Biochemist: The target is a 14-3-3 domain-containing protein from Euphyllophyta, and the binder is a 65-residue minibinder.

Target: MEDPSRDANVYMAKLAEQAERYEEMVDYMEKVVKCSGEELTVEERNLLSVAYKNIVGSRRASWRIVSSIEQKEESKGNDEHVGLIRDYRIKVEGELSNICQNILSLLDSHLIPSAASHESKVFYLKMKGDYHRYLAEFKTGAERKEAAENTLLAYKSAQVIYFFYIMYMLLL

Starting binder: DDEDDFDDEDFEELEELIDEYDKLEKELAPIVKKKGGKKKNTKEILKLLRELEKIIVKMLKVFDR

Predicted complex (target, then binder):
């Protein structure tokens, strides 16, 4: 590999994973994604996926807990507490929106355009569907419908490519 | 804003279909990758591909109201 900063970022992403510092792991892998126009290796792709799954997963878990507590305080009539909890839930939702927007932007601007193989395209399109699905978990109204539609479109796109690839492989 | 266009029941149905899709894909992937398995397992592979396509059609119908 002729780019030492790419190798260093991959090494640091692995180190951050071992240290359970997933926000930093994401930062290192974003640098890898933006470093050149070249496709990620399978290892690099998996590191990016693991990093984002950890940071989004922790916020999804937080959101479920905060939402559950909000419902309990609402049923008790604790209006002052409900106001505090709602503000905190909105803060967590803001973090979820930012995380999902960041990875969806990387997928749309770098990862999907640079994917050469059917396997890589399918991987990234399913990933795109997953992060739109995570938006739909807490969004409401028109934003929820939009996120759910984007989930479907990404899964449909991945399935078309997967079907074509497997049919091609069967004819060989 | 019309909340009835994509309500909680619609989202739950979509989530269930995504779960079914993921389970079938996990079943299909190793069969496709087996050495010599593609030729022996063509019928099973085609069956699972048709099932995956049916799930996508069901997902489309959630929005077709």
């Amino acid at each position: 590999m002729e780019d030492p900063s790419r190798d260093a970022n991959v090494y640091m992403a692995k180190l951050a994973e071992q240290a359970e510092r997933y926000e930093e792991m994401v930062d290192y892998m974003e640098k890898v994604v933006k470093c050149s126009g070249e496709e990620l290796t399978v290892e690099e792709r998996n590191l990016l996926s693991v990093a984002y799954k950890n940071i989004v997963g922790s916020r999804r878990a937080s959101w479920r807990i905060v939402s559950s507590i909000e419902q309990k305080e609402e049923s008790k009539g604790n209006d002052e507490h409900v106001g505090l909890i709602r503000d905190y839930r909105i803060k967590v939702e803001g973090e979820l929106s930012n995380i999902c927007q960041n990875i969806l932007s990387l997928l749309d601007s770098h990862l999907i355009p640079s994917a050469a193989s059917h396997e890589s395209k399918v991987f990234y399109l399913k990933m795109k569907g997953d992060y739109h699905r995570y938006l739909a978990e807490f969004k409401t109204g028109a934003e929820r419908k939009e996120a759910a539609e984007n989930t479907l479109l990404a899964y449909k796109s991945a399935q078309v490519i997967y079907f074509f690839y497997i049919m091609y492989m069967l004819l060989l | 804003d019309d909340e009835d266009d994509f309500d909680d029941e619609d989202f739950e149905e979509l989530e269930e279909l995504i779960d079914e899709y993921d389970k079938l894909e996990k079943e299909l992937a190793p069969i496709v990758k087996k050495k010599g398995g593609k030729k022996k397992n063509t019928k099973e592979i085609l069956k699972l591909l048709r099932e995956l396509e049916k799930i996508i059609v069901k997902m489309l119908k959630v929005f077709d109201r």

Where do they meet?

Structural biologist: On a helical surface of the target, running from a charged region around R133, E137, R144 and K145, past A148, L152 and Y155, to a hydrophobic patch at Y162, F163, I166 and M167. The binder covers it with a loop and two helices. Residues numbered above 100 are the target's; the rest are the binder's. All the complexes are models, and the binding outcomes are predictions drawn from them, not measurements.

Biochemist: Each trial modifies the best design so far, the parent. What comes of L28->M, where the first helix meets Y162 and I166?

Structural biologist: A predicted loss. Methionine keeps Y162 but gives up I166, and E25 stops packing against K126. Branched leucine probably bridges the two target residues better.

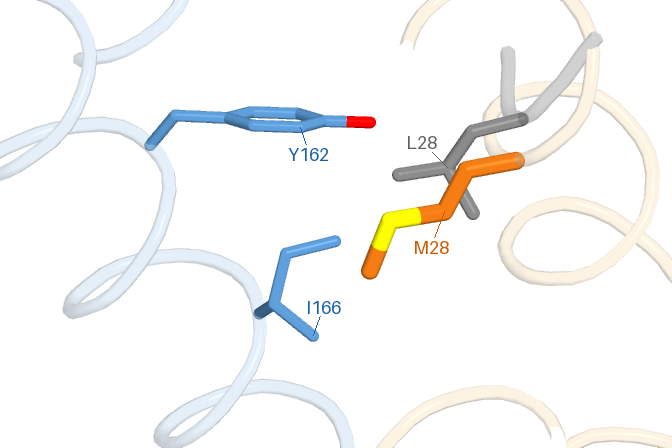
L28->M beside Y162 and I166, with the old side chain gray, the new one orange and target residues blue. The close-ups each come from a single predicted structure, whose polar contacts are dashed; some don't hold up in repeat predictions, and the text doesn't count them.

Biochemist: F11, in the same helix, lies against A136, E137 and R144. What about F11->Y?

Structural biologist: Also a predicted loss, and the model cannot place the binder reliably. The added hydroxyl may be hard to accommodate, but no contacts confirm that.

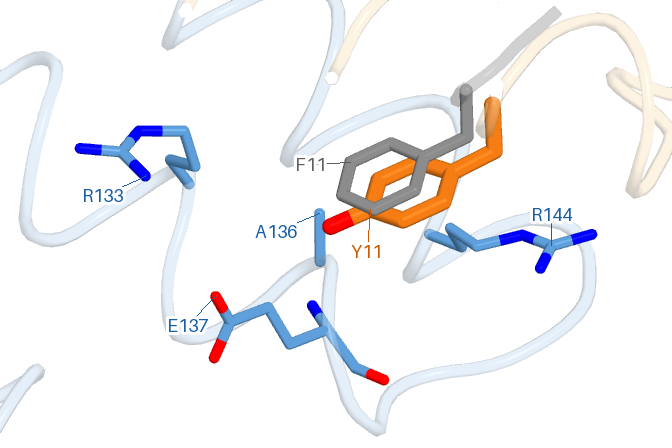
F11->Y with the target's R133, A136, E137 and R144.

Biochemist: L49 in the second helix touches F163 and I166. And L49->M?

Structural biologist: That brings a predicted gain and becomes the parent. Methionine holds both partners and adds M167, probably because its longer, flexible chain reaches farther across the patch. L52 also picks up F163, although Y21 loses Y155, L46 loses M167, and the D22 salt bridge to K126 goes.

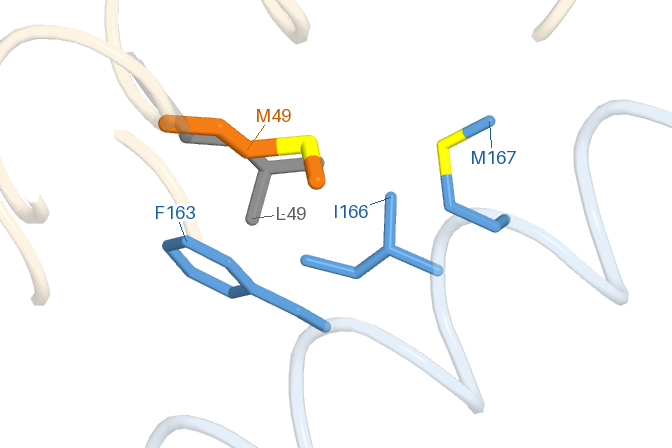
L49->M with the target's F163, I166 and M167.

Biochemist: Next is E15->I/M49->S/I56->F. E15 forms a salt bridge with R133 but sits near the like-charged E137, M49 covers the hydrophobic patch, and I56 touches K156 and Q159.

Structural biologist: The predicted loss is large, with no dependable binding pose. Removing a charge pair, shrinking a hydrophobic side chain and adding bulk could each hurt, and this trial cannot separate them.

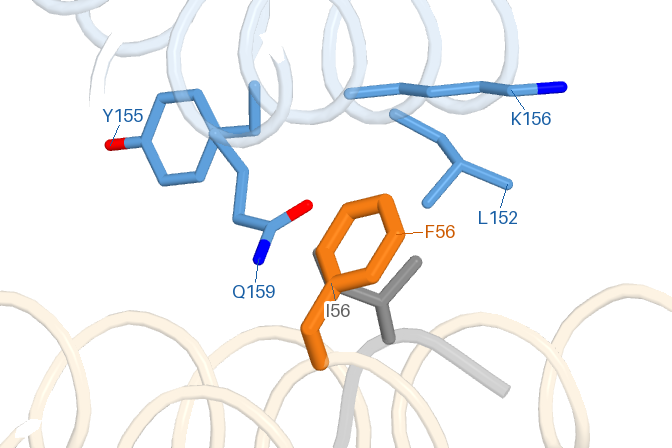
I56->F with the target's L152, Y155, K156 and Q159.

Biochemist: In the loop, F6 rests against R144, K145 and A148. How does F6->L fare?

Structural biologist: It gives a large predicted loss and leaves the binder's position uncertain. Leucine may cover too little of the surface formed by alanine and the hydrocarbon stems of the two basic residues.

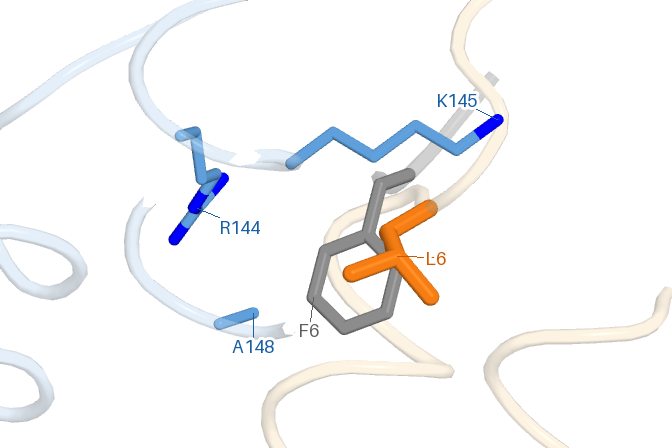
F6->L near R144, K145 and A148, with the variant overlaid on the parent's pose.

Biochemist: And F6->M, against those same three residues?

Structural biologist: Another large predicted loss, again without a trustworthy pose. In this parent, a flexible chain apparently cannot stand in for the ring.

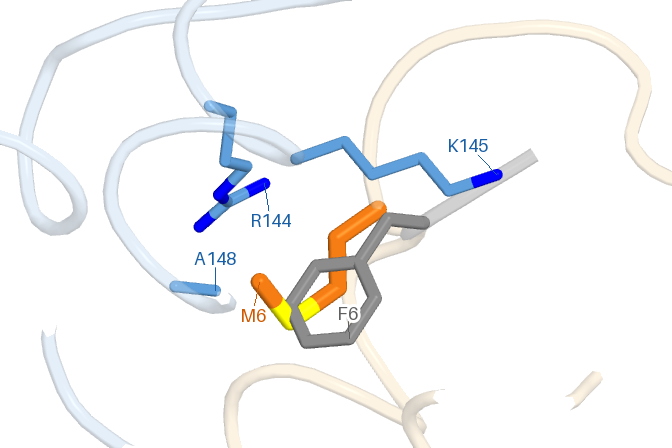
F6->M near R144, K145 and A148, with the variant overlaid on the parent's pose.

Biochemist: F63, late in the second helix, contacts A148, E149 and L152. What does F63->V do?

Structural biologist: It yields a predicted gain and is carried forward. Valine keeps all three contacts, and a hydrogen bond involving backbone forms with K145. Y21 and I56 now meet Y155, and D22 regains K126. The smaller side chain may let the helices settle more closely onto the target.

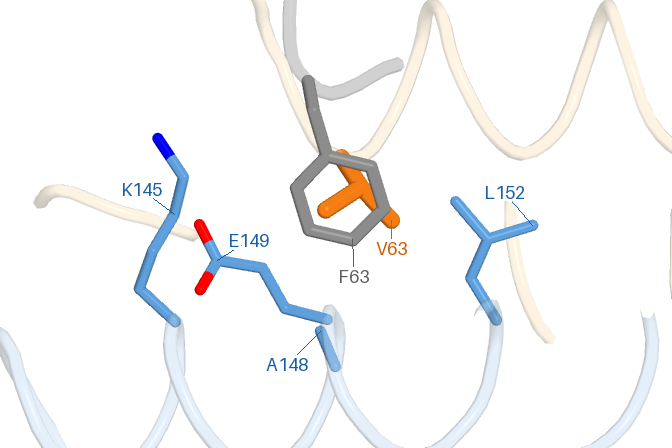
F63->V with the target's K145, A148, E149 and L152.

Biochemist: Now F6->M/E20->Q/K38->S. F6 has its usual three partners, E20 has no lasting contact, and K38 leans on M169.

Structural biologist: Together they produce a large predicted loss. M6 keeps the ring's partners, Q20 stays clear of the target, and S38 only grazes L170. D5 gains a hydrogen bond to the A142 backbone, while F11 loses a contact with R133 and Y21 loses Y155. No single change can be blamed.

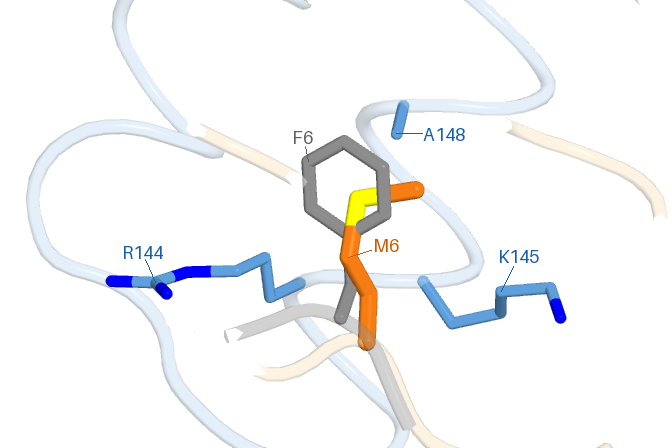
F6->M with the target's R144, K145 and A148.

Biochemist: What about D8->F/M49->H/V63->A? D8 pairs with R144, M49 lies across F163, I166 and M167, and V63 sits by K145, A148, E149 and L152.

Structural biologist: A large loss is predicted, and no convincing complex emerges. The set removes a salt bridge, puts a polar ring on the hydrophobic patch and trims valine's packing surface. Any of these might contribute.

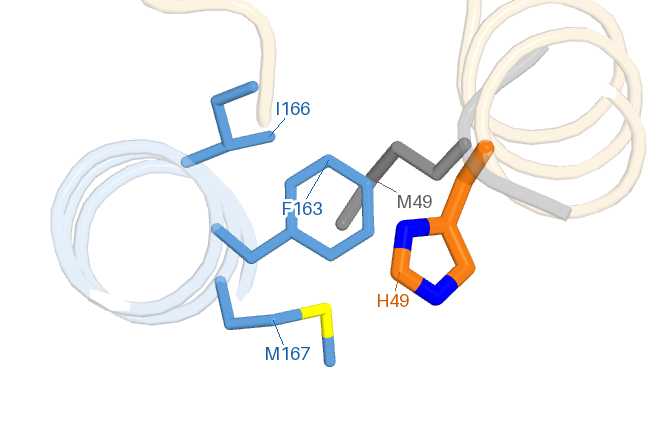
M49->H near F163, I166 and M167, with the variant overlaid on the parent's pose.

Biochemist: Back at the ring touching R144, K145 and A148, what happens with F6->Y?

Structural biologist: The result is a large predicted loss, with the pose in doubt. Aromatic character alone seems insufficient, perhaps because the hydroxyl adds length and needs a polar partner.

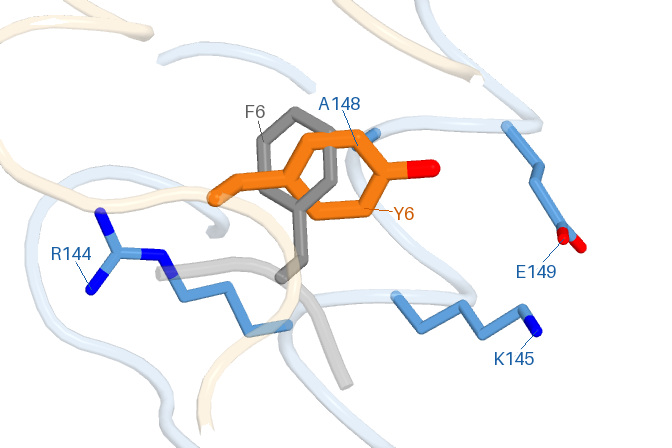
F6->Y with the target's R144, K145, A148 and E149.

Biochemist: And F6->M alone, facing those residues in the parent that carries V63?

Structural biologist: Essentially no predicted change, so the parent stays. Methionine keeps all three contacts. D5 and D7 gain hydrogen bonds with A142 and R144, respectively, while F11 loses R133. Tolerance for methionine thus seems to depend on the rest of the binder. The loss with F6->M/E20->Q/K38->S probably involves the other two changes, or the combination.

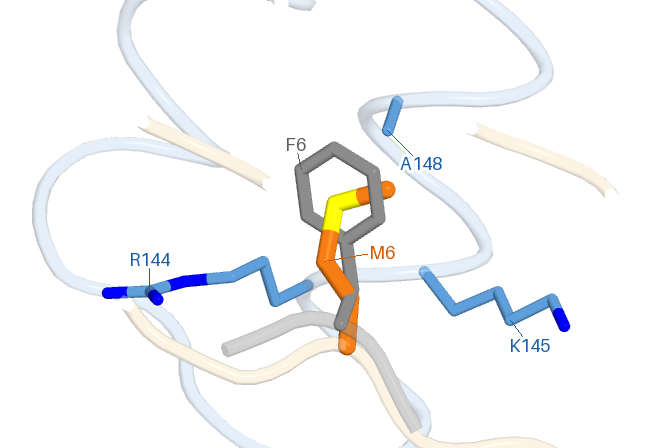
F6->M on its own, beside R144, K145 and A148.

Biochemist: How about F6->K, at that same spot by R144, K145 and A148?

Structural biologist: The prediction is a large loss, with no reliable placement. A positive charge beside arginine and lysine is plausibly repelled.

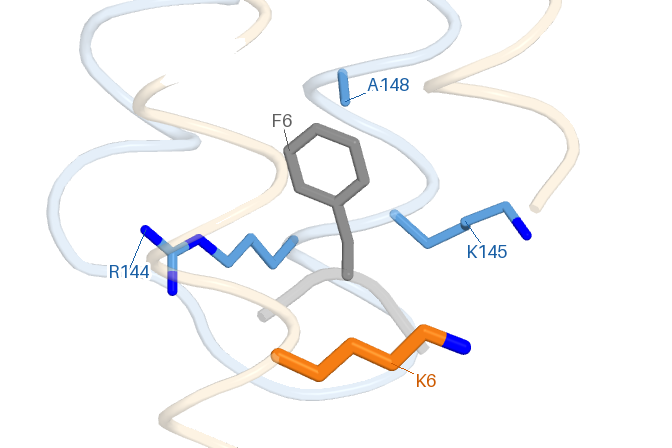
F6->K near R144, K145 and A148, with the variant overlaid on the parent's pose.

Biochemist: D8, early in the first helix, makes a salt bridge with R144. What follows from D8->E?

Structural biologist: A large predicted loss. Yet glutamate keeps the bridge, and L28 even gains contact with Y162, so the contacts do not explain it.

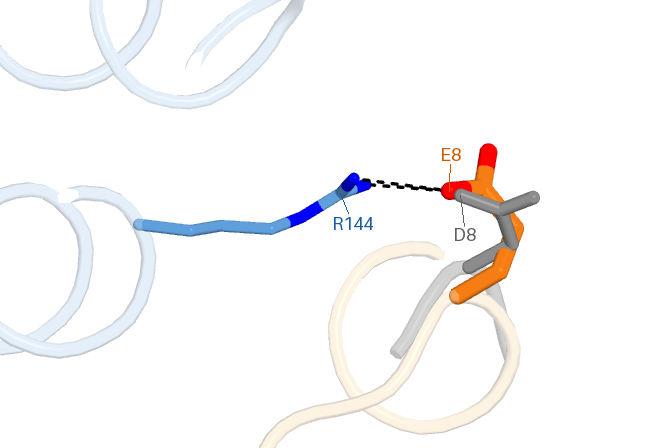
D8->E with the target's R144.

Biochemist: Then there is E15->D/E25->F/L60->E. E15 pairs with R133 near E137, E25 pairs with K126, and L60 touches L152.

Structural biologist: This set earns a predicted gain and becomes the parent. D15 keeps the R133 bridge and adds a hydrogen bond involving backbone, though it remains near E137. F25 trades a salt bridge for packing against V122, K126 and Y162. E60 retains L152 and forms a salt bridge with K156. Elsewhere, D19 pairs with R133, L28 meets Y162 and Y21 hydrogen-bonds to Q159, while F11 loses R133 and Y21 loses Y155. Broader packing and new charge pairs probably help, but the credit belongs to the set.

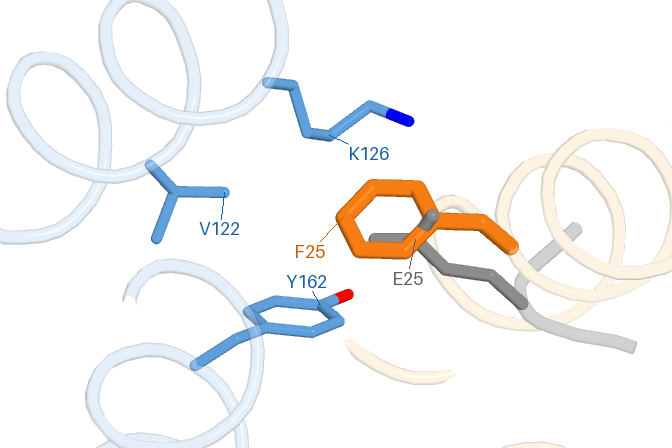
E25->F with the target's V122, K126 and Y162.

Biochemist: What of D4->E/L14->N/R65->E? D4 has no regular partner, L14 contacts A148, and the terminal R65 just brushes K145.

Structural biologist: They give a large predicted loss and an unresolved pose. A polar asparagine against A148 is a reasonable suspect, but it is not tested alone.

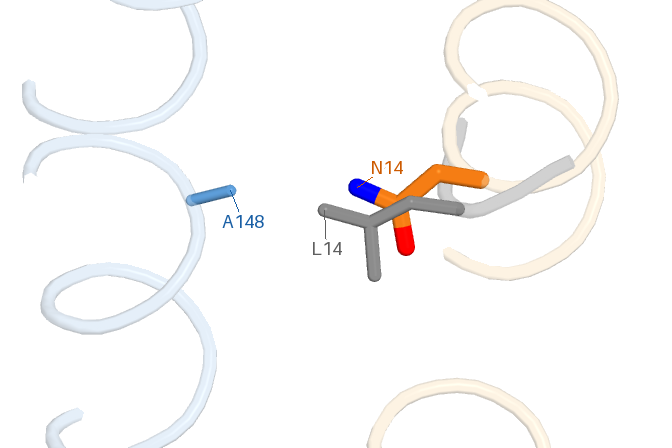
L14->N with the target's A148.

Biochemist: In the loop, D5 now only skims K145. And D5->T?

Structural biologist: The prediction hardly moves, and the parent is kept. Threonine rests against G141, suggesting that the negative charge here is dispensable.

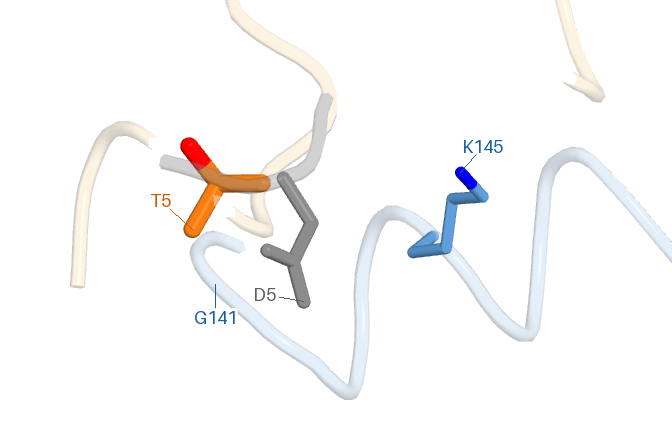
D5->T with the target's G141 and K145.

Biochemist: Next, D4->G/F6->M/K35->R. D4 and K35 are loop residues without stable contacts. F6 has its three partners, plus a hydrogen bond to R144 involving backbone.

Structural biologist: No appreciable gain or loss is predicted, so these are not kept. G4 lightly touches G141, A142 and K145, and R35 stays free. M6 preserves the packing, with a backbone-to-backbone hydrogen bond to G141 replacing the one to R144. I56 loses Y155. Methionine again appears tolerable in a parent with V63.

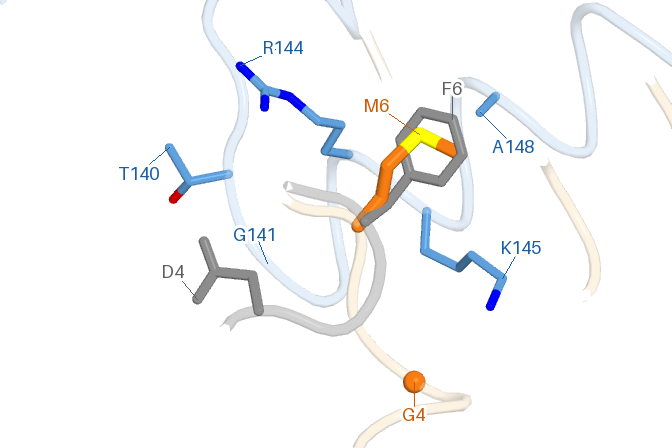
F6->M and D4->G with the target's T140, G141, R144, K145 and A148.

Biochemist: And D8->E/L46->D/E53->Q? D8 bridges to R144. In the second helix, L46 grazes M167 and L170, and E53 grazes Q159 and F163.

Structural biologist: The predicted outcome is about level, and the parent stands. E8 only brushes R144, D46 has no persistent contact, and Q53 hydrogen-bonds to Q159. F11 swaps R144 for R133, and Y21 regains Y155. These shifts may offset one another; the earlier penalty for D8->E seems to depend on context.

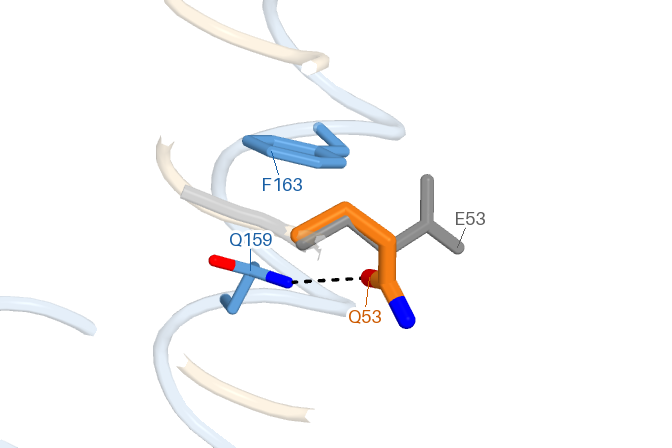
E53->Q with the target's Q159 and F163.

Biochemist: What about F6->Y/D8->A/E60->D? F6 and D8 both engage R144, with F6 also against K145 and A148, while E60 touches L152 and pairs with K156.

Structural biologist: That is a predicted loss. Y6 no longer holds the target, and A8 scarcely reaches R144. D60 keeps L152 and the salt bridge but stops packing against K156. F11 loses R144 and I56 loses Y155, despite new contacts from T42 to L170 and R65 to K145. A looser hold around R144 is a likely cause, though no change is isolated.

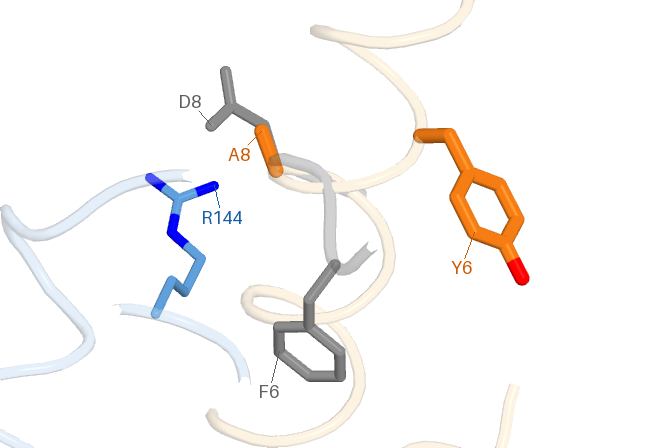
F6->Y and D8->A near R144, with the parent overlaid on the variant's pose.

Biochemist: Which design comes out best overall?

Structural biologist: The one carrying E15->D/E25->F/L49->M/L60->E/F63->V. It shows a large predicted gain over the start, with a confidently modeled interface.

Best design: DDEDDFDDEDFEELDELIDEYDKLFKELAPIVKKKGGKKKNTKEILKLMRELEKIIVKMEKVVDR

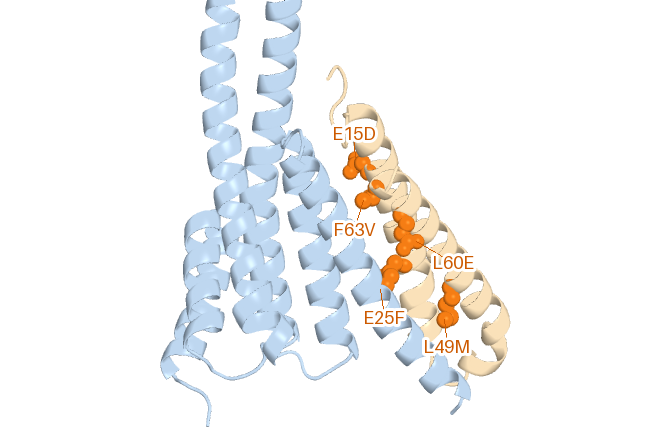
The whole final complex, with the target pale blue, the binder pale orange and side chains that differ from the start as orange spheres.

Biochemist: So what does this target want from a binder?

Structural biologist: The predictions favor a long hydrophobic seam edged with acidic residues. At one end, F6 and F11 lie against R144 and its neighbors, while L14 and a compact V63 cover A148. In the middle, I18 and I56 meet Y155, and M59 meets L152. At the far end, branched L28 spans Y162 and I166, and flexible M49 reaches F163, I166 and M167.

Along the edges, D8 pairs with R144, D15 and D19 with R133, D22 with K126, and E60 with K156, while F25 covers V122 and Y162. Support for D15, F25 and E60 comes only as a group.

The predictions argue against tyrosine at 6 or 11, leucine or lysine at 6, methionine at 28 and phenylalanine's bulk at 63. Methionine at 6 and glutamate at 8 are at best neutral. Polar residues at 14 and 49 also look unfavorable, though they appear only alongside other changes.